Scientist: The target is a putative pre-16S rRNA nuclease from Pacificimonas: MTPEQFRARLPDRGILCGLDFGTKRIGMAFSDSDWQFAGPDSVLKRTKQTADFAVLSERLVMRQAKGIVLGMPLNMDGSGGPAAQRVRAFGRALEAAFPLPVMLWDERLTSEAAQEAMAEAGVPRARWPEKIDAHAAALILRGAMEALTRSPPMV

The starting minibinder is: SSEEEKLEELKALFEIMNEFYDEMEEEGPNIDEEDEEILLSDVEMAIEAEGIDMPKEIIKKRLKAFLEKKKKKRKRKKQ

Predicted structure:
């Protein structure tokens, strides 16, 4: 789904959820309703899909999220590997399970940026291992929000 | 043919299982029962996303056999 298609599926304003889908953990982040800020929320330790989706559902409902941005781990040459294949499958599962639009977002360059973002947010370094996936999710979400707000047509 | 299609589907399943297992093992080599449930979920989702119509019981049986093979290889390496 392109940013334009995703935007067409969203209300004028509303909270977005960013997800960093890893092998053992899911990082979660949420935006404000006006898409000016994205902050890390939590890291979900994966168990199985039904349990993971129950936790995601609770958080999405609690925050009244209107859309999901899912990080897409591409190789630097733009090709997809096993991680990208897994994320695409997870994105389809999200669309089947939740009444929310899901956009995949290219996350090439996120690892060093995630550490920089934690430093900017003032996260103590002792807590970095437990928080890094949520900050990666916040970076994914921030990049997507910039694309969604870059050039709205004049009305 | 149907035999060629089934062979290609089994090859795809094995490639997915092997790639997802290797990715998880790189993060931490001790794959426990909770990790195996995650692998099963990921493999099932990927097979469905590929448009392969394979019963979940077959996927689970094949993954279980795959994981048993990996455990035997690890046991011999440790000895």
């Amino acid at each position: 789904m392109t940013p334009e298609q995703f935007r067409a599926r969203l209300p004028d304003r509303g909270i977005l959820c960013g997800l960093d889908f890893g092998t053992k953990r899911i990082g979660m982040a949420f935006s404000d309703s006006d898409w000016q800020f994205a902050g890390p929320d939590s890291v979900l330790k994966r168990t199985k899909q039904t349990a993971d989706f129950a936790v995601l559902s609770e958080r999405l409902v609690m925050r009244q999220a209107k859309g999901i941005v899912l990080g897409m781990p591409l190789n630097m040459d733009g090709s997809g590997g096993p991680a990208a294949q897994r994320v695409r499958a997870f994105g389809r599962a999200l669309e089947a399970a939740f009444p929310l639009p899901v956009m995949l977002w290219d996350e090439r360059l996120t690892s060093e940026a995630a550490q920089e973002a934690m430093a900017e947010a003032g996260v103590p370094r002792a807590r970095w291992p437990e928080k890094i996936d949520a900050h990666a999710a916040a970076l994914i979400l921030r990049g997507a929000m910039e694309a969604l707000t870059r050039s709205p047509p004049m009305v | 043919s149907s035999e060629e299609e089934k062979l290609e589907e089994l090859k795809a399943l094995f490639e997915i299982m092997n790639e997802f297992y290797d990715e998880m093992e790189e993060e931490g080599p001790n794959i426990d029962e909770e990790d195996e449930e995650i692998l099963l979920s990921d493999v099932e989702m990927a097979i469905e996303a590929e448009g392969i119509d394979m019963p979940k019981e077959i996927i689970k049986k094949r993954l279980k056999a795959f994981l048993e093979k990996k455990k035997k290889k690890r046991k011999r390496k440790k000895q």

All structures here are computed, so every effect on binding is a prediction rather than a measurement.

The first step combines I16H in the binder's first helix with S41N and M45F in its second. I16 grazes target Q85, S41 grazes K48 and Q49, and M45 rests against Q49, A89, F90 and A93. What happens?

Colleague: The design is far less likely to bind, by the model, which finds no reliable placement for it. No single mutation can be blamed, and the starting sequence remains the working design.

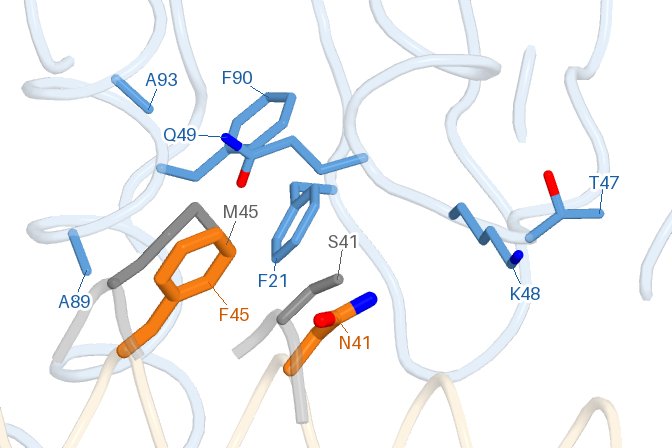
M45F and S41N near target Q49, F90 and A93, with old side chains gray, new ones orange and target residues blue. Dashes in these pictures mark polar contacts in a single prediction; some don't hold up in repeat predictions, and the text doesn't count them.

Scientist: What about S41D alone, beside target K48 and Q49?

Colleague: The modelled interaction gets weaker. D41 still only brushes those residues, while binder F20 loses target Q85 and binder E23 loses its packing on T23 and A83. The cost may lie in that shift along the first helix.

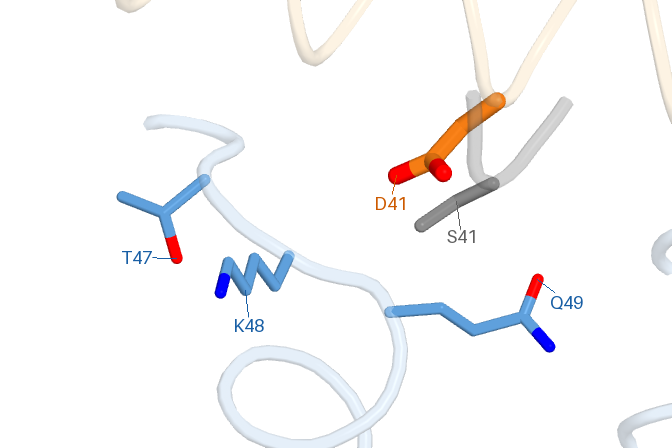
S41D beside target K48 and Q49.

Scientist: Next come F20L, E27D and I38S. In the first helix, F20 lies on target P82, Q85 and R86, and E27 engages T23, K24 and R25. In the second, I38 lies on R46 and T47.

Colleague: That is a poorer predicted binder. L20 keeps only P82, D27 loses K24, and S38 trades its packing for a hydrogen bond to the T47 backbone. All three side chains shrink, so lost surface contact is a plausible cause.

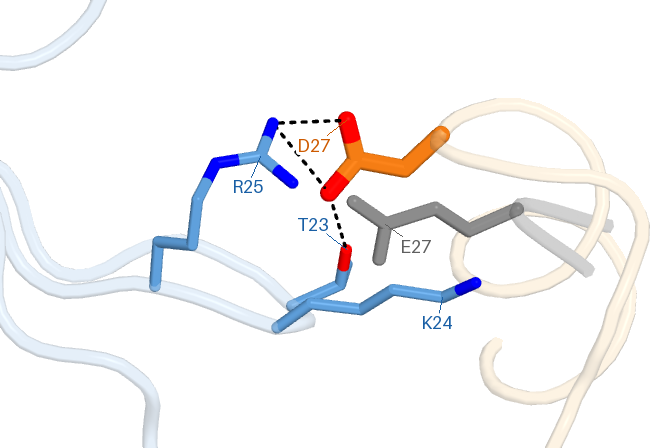
E27D with target T23, K24 and R25.

Scientist: And E19N, where the first helix meets target P82?

Colleague: The modelled interaction gets stronger, and E19N enters the working design. N19 still sits against P82, and binder D42 loses its salt bridge to target R86, so the contacts don't explain the gain.

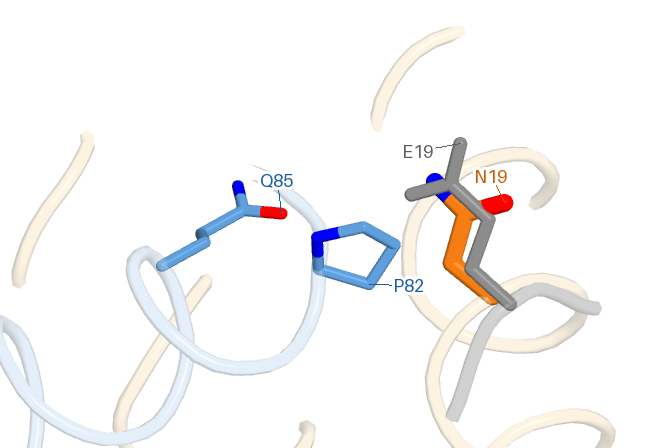
E19N near target P82 and Q85.

Scientist: E3P changes a residue at the start of the first helix, with no lasting target contact.

Colleague: Predicted binding is about the same, so it isn't kept. P3 also stays clear of the target, and helices often tolerate proline in their first turn.

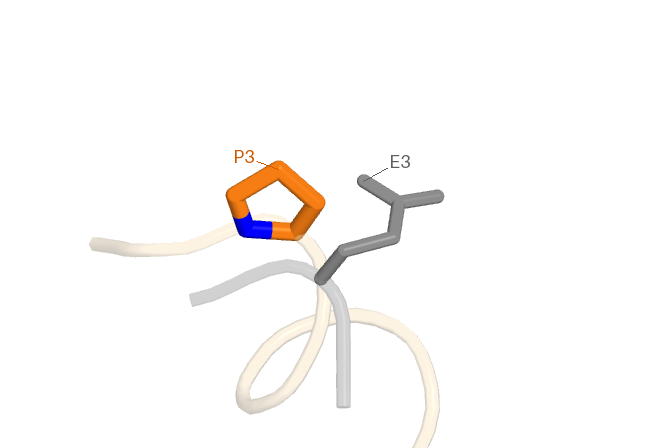
E3P, with no target residue close enough to draw.

Scientist: How about M45Y? In the working design, the methionine touches target Q49, F90 and A93.

Colleague: By the model, it is less likely to bind. Y45 keeps Q49 and A93 but meets F53 instead of F90. A flexible, nonpolar chain probably fits this partly hydrophobic patch better than a rigid ring.

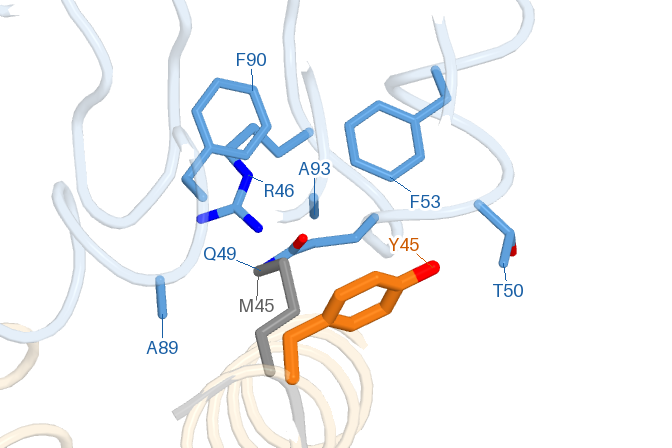
M45Y among target Q49, F53, F90 and A93.

Scientist: What does I16M do, given that I16 only skims target Q85?

Colleague: It leaves the modelled interaction essentially unchanged. M16 makes equally little contact, and the working design retains isoleucine.

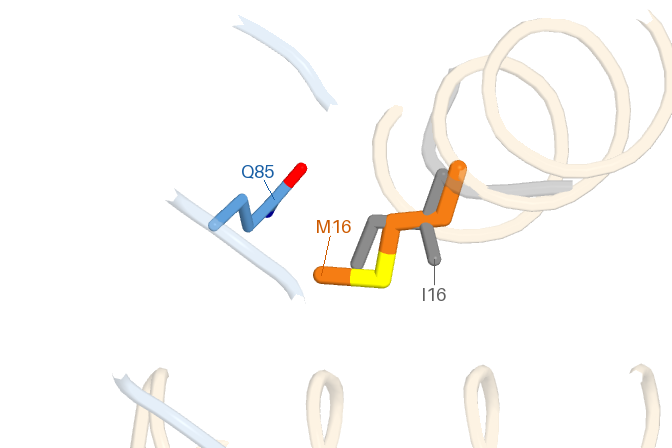
I16M beside target Q85.

Scientist: G28K is in the loop after the first helix, where glycine just reaches target K24.

Colleague: The design is about as likely to bind, by the model, and glycine stays. K28 lies against K24, but repulsion between their positive charges may cancel the added contact.

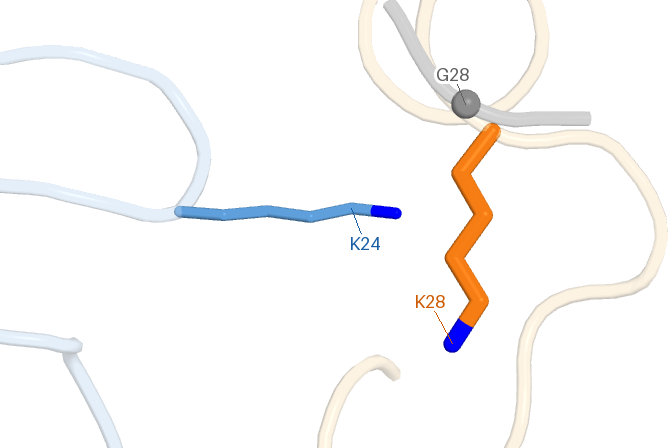
G28K beside target K24.

Scientist: Then I38Y, replacing the isoleucine against target R46 and T47?

Colleague: It makes a poorer predicted binder. Y38 holds both contacts, reaches K24 and hydrogen-bonds to the R46 backbone, so the contact pattern doesn't account for the decline.

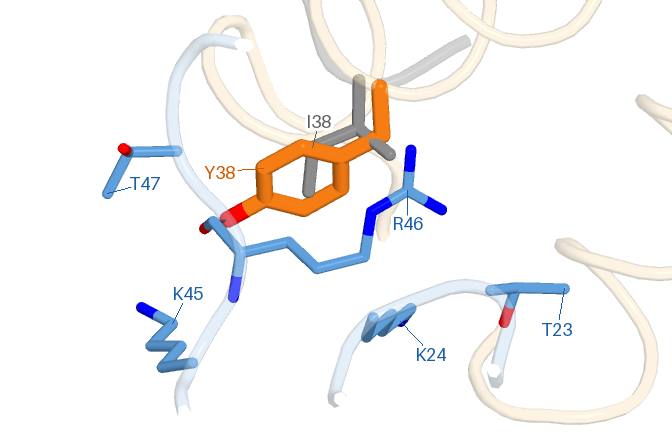
I38Y with target K24, R46 and T47.

Scientist: Suppose F20L comes alone, changing the ring that covers target P82, Q85 and R86.

Colleague: The modelled interaction gets much weaker. L20 touches P82, A83 and R86 but misses Q85, and binder M45 slips off target Q49 and A93. The broad ring may help seat both binder helices.

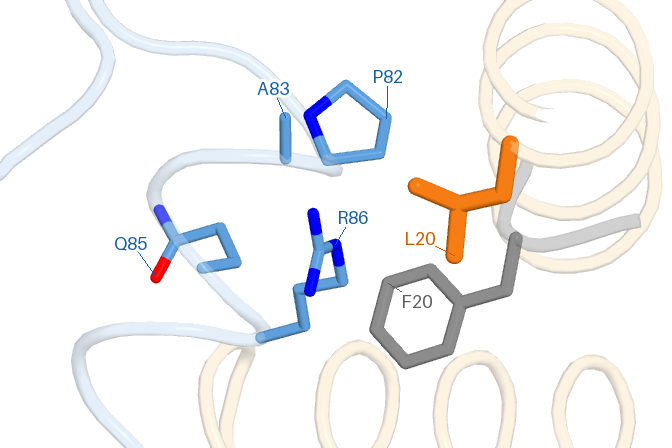
F20L against target P82, A83, Q85 and R86.

Scientist: Now take E34Q, S41T and E50S, all in the second helix. At present E34 forms a salt bridge with target K45, S41 hydrogen-bonds to the Q49 backbone, and E50 hydrogen-bonds to Q85.

Colleague: Predicted binding hardly moves, and none is adopted. Q34 contacts T47 and bonds to its backbone, T41 leans on Q49, and S50 nearly loses Q85. Gains and losses may balance.

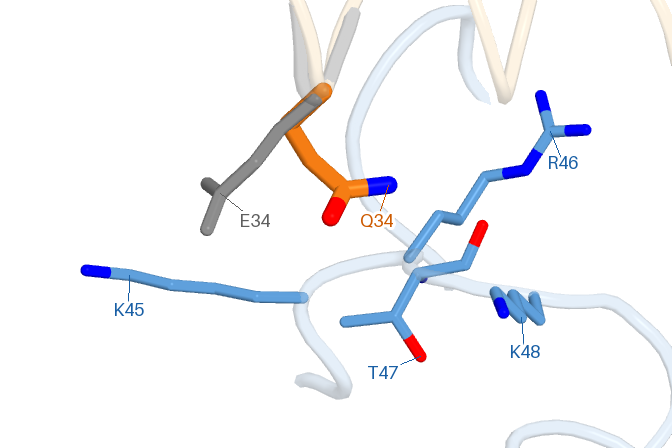
E34Q near target K45 and T47.

Scientist: What of F20Y, E37K and M45Q? F20 covers target P82, Q85 and R86, second-helix E37 brushes T47, and M45 meets Q49, F90 and A93.

Colleague: The result is a far poorer predicted binder. Y20 retains only R86, K37 has no persistent contact, and Q45 exchanges its packing for a hydrogen bond to Q49. Binder A49 also leaves target A89 and R92. Making two nonpolar contacts more polar could be responsible, though the effects aren't separated.

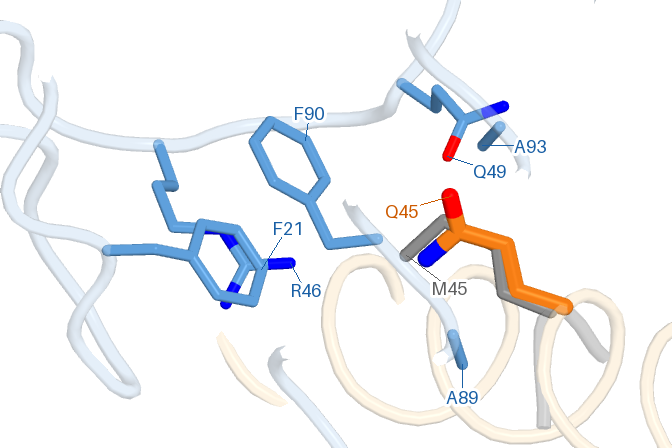
M45Q near target Q49, F90 and A93.

Scientist: Another step joins I16V, I38M and E50R. I16 skims target Q85, I38 rests on R46 and T47, and E50 bonds to Q85.

Colleague: Binding becomes far less likely, by the model. The complex is too uncertain to read contacts from, leaving the cause open.

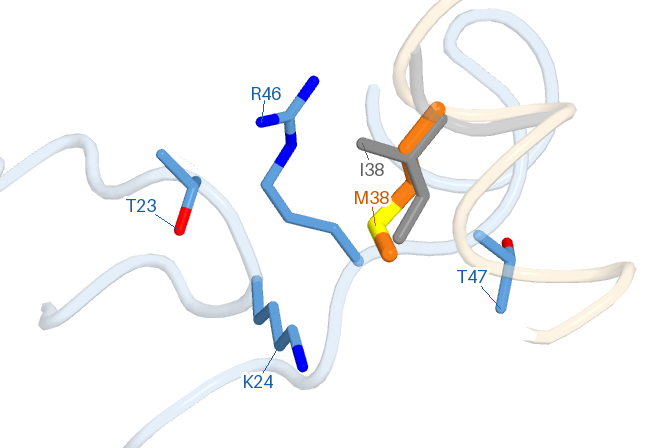
I38M near target R46 and T47.

Scientist: And E23L, I38E and A46V? First-helix E23 touches target T23 and A83 and forms a salt bridge with R86. I38 meets R46 and T47, while second-helix A46 grazes A89.

Colleague: The modelled interaction is much weaker. L23 contacts P82 and A83, E38 stays on R46 and T47, and V46 reaches Q85 and A89. Leucine cannot pair with R86's charge, which may contribute, although binder D42 regains that pairing.

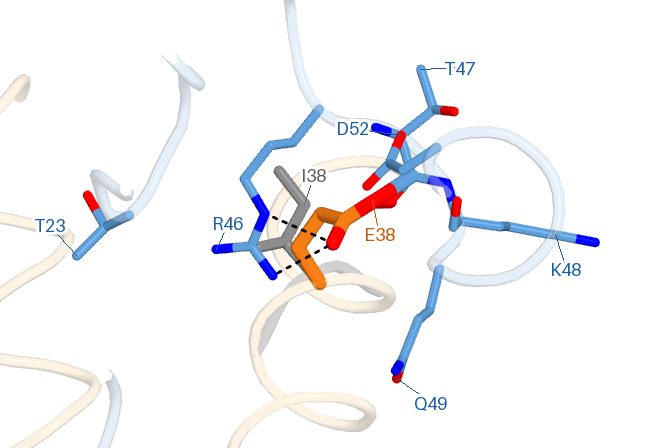
I38E near target R46 and T47.

Scientist: Consider F20L with E27N and E50K. F20 spans target P82, Q85 and R86, while E27 hydrogen-bonds to T23 and E50 to Q85.

Colleague: This is a much poorer predicted binder. L20 again misses Q85, N27 keeps its bond to T23, and K50 touches Q85 without bonding. F20L alone causes a large drop, so it could be enough here.

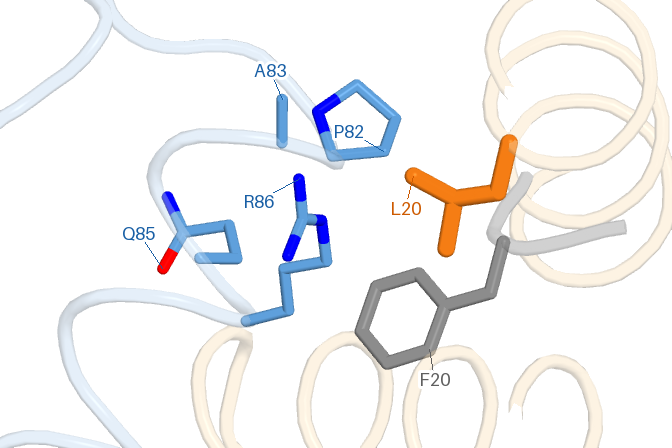
F20L with target P82, A83, Q85 and R86.

Scientist: What about G28S, E34Q and S41D together? G28 grazes target K24, E34 pairs with K45, and S41 bonds to the Q49 backbone.

Colleague: The design is more likely to bind, by the model, and all three join the working design. S28 touches and hydrogen-bonds to K24, and Q34 does likewise with T47, through its backbone. D41 keeps the Q49 backbone bond and adds packing. These polar contacts may secure the target's loops, but no mutation earns the credit alone. S41D was unfavorable in the starting design, so context seems to matter.

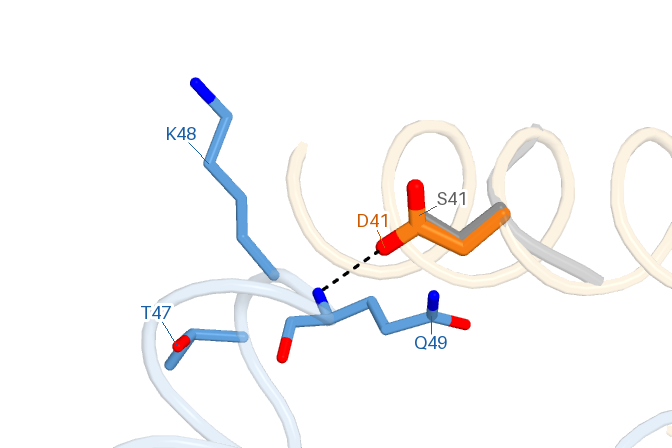
S41D with target T47, K48 and Q49.

Scientist: On that design come E23D, E37L and E50K. E23 contacts target T23, A83 and R86, E37 skims T47 and K48, and E50 bonds to Q85.

Colleague: The modelled interaction weakens. D23 preserves the R86 salt bridge but swaps T23 and A83 for P82. L37 only brushes T47, and K50 loses the Q85 bond. Shorter reach at 23 or that missing bond might explain it.

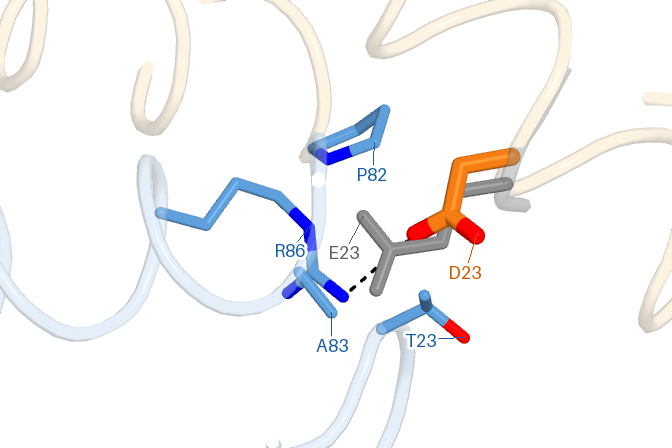
E23D among target T23, P82, A83 and R86.

Scientist: And F20R, E23F and E50R? F20 and E23 both meet target R86, and E50 bonds to Q85.

Colleague: The model makes binding far less likely and offers no trustworthy arrangement. Adding arginines and removing glutamates near an arginine-rich surface could cause repulsion, but that is an inference.

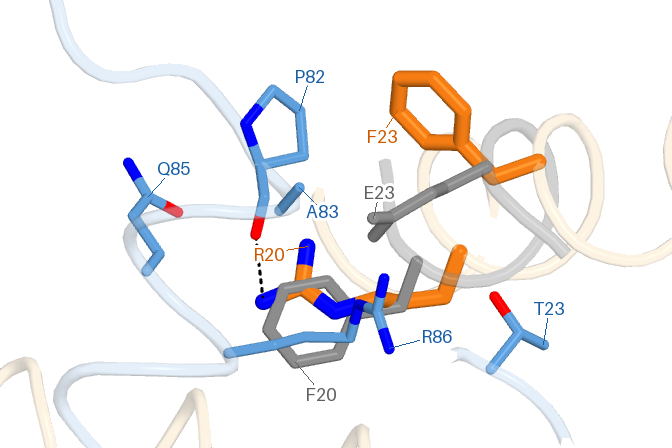
E23F and F20R near target P82, A83 and R86.

Scientist: Which design is best overall?

Colleague: The one carrying E19N, G28S, E34Q and S41D, a far better predicted binder than the start, with a confidently modelled interface: SSEEEKLEELKALFEIMNNFYDEMEEESPNIDEQDEEILLDDVEMAIEAEGIDMPKEIIKKRLKAFLEKKKKKRKRKKQ

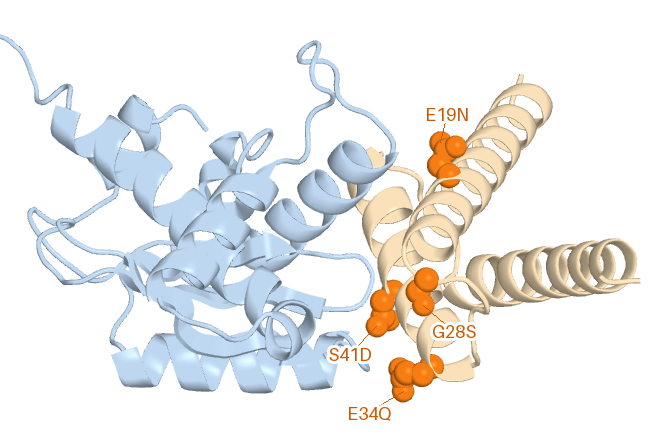
The final complex, with the target pale blue, the binder pale orange and the changed side chains as orange spheres.

Scientist: So what does this target want from a binder?

Colleague: The predictions favor nonpolar anchors ringed by polar and acidic groups. The anchors are binder F20 on target P82, Q85 and R86, flexible M45 on Q49, F90 and A93, and compact I38 on R46 and T47.

Around them, binder E23, E27, D35 and D42 pair with target R86, R25, K24 and R46, respectively, and binder E50 hydrogen-bonds to Q85. Neutral asparagine is favored over glutamate at binder position 19, and S28, Q34 and D41 are favored as a set, hydrogen-bonding to the target's loops.

The predictions argue against leucine at binder position 20 and tyrosine at 38 or 45. Replacing E23 or putting a positive charge at 50 also looks unfavorable, though those mutations appear only in combinations.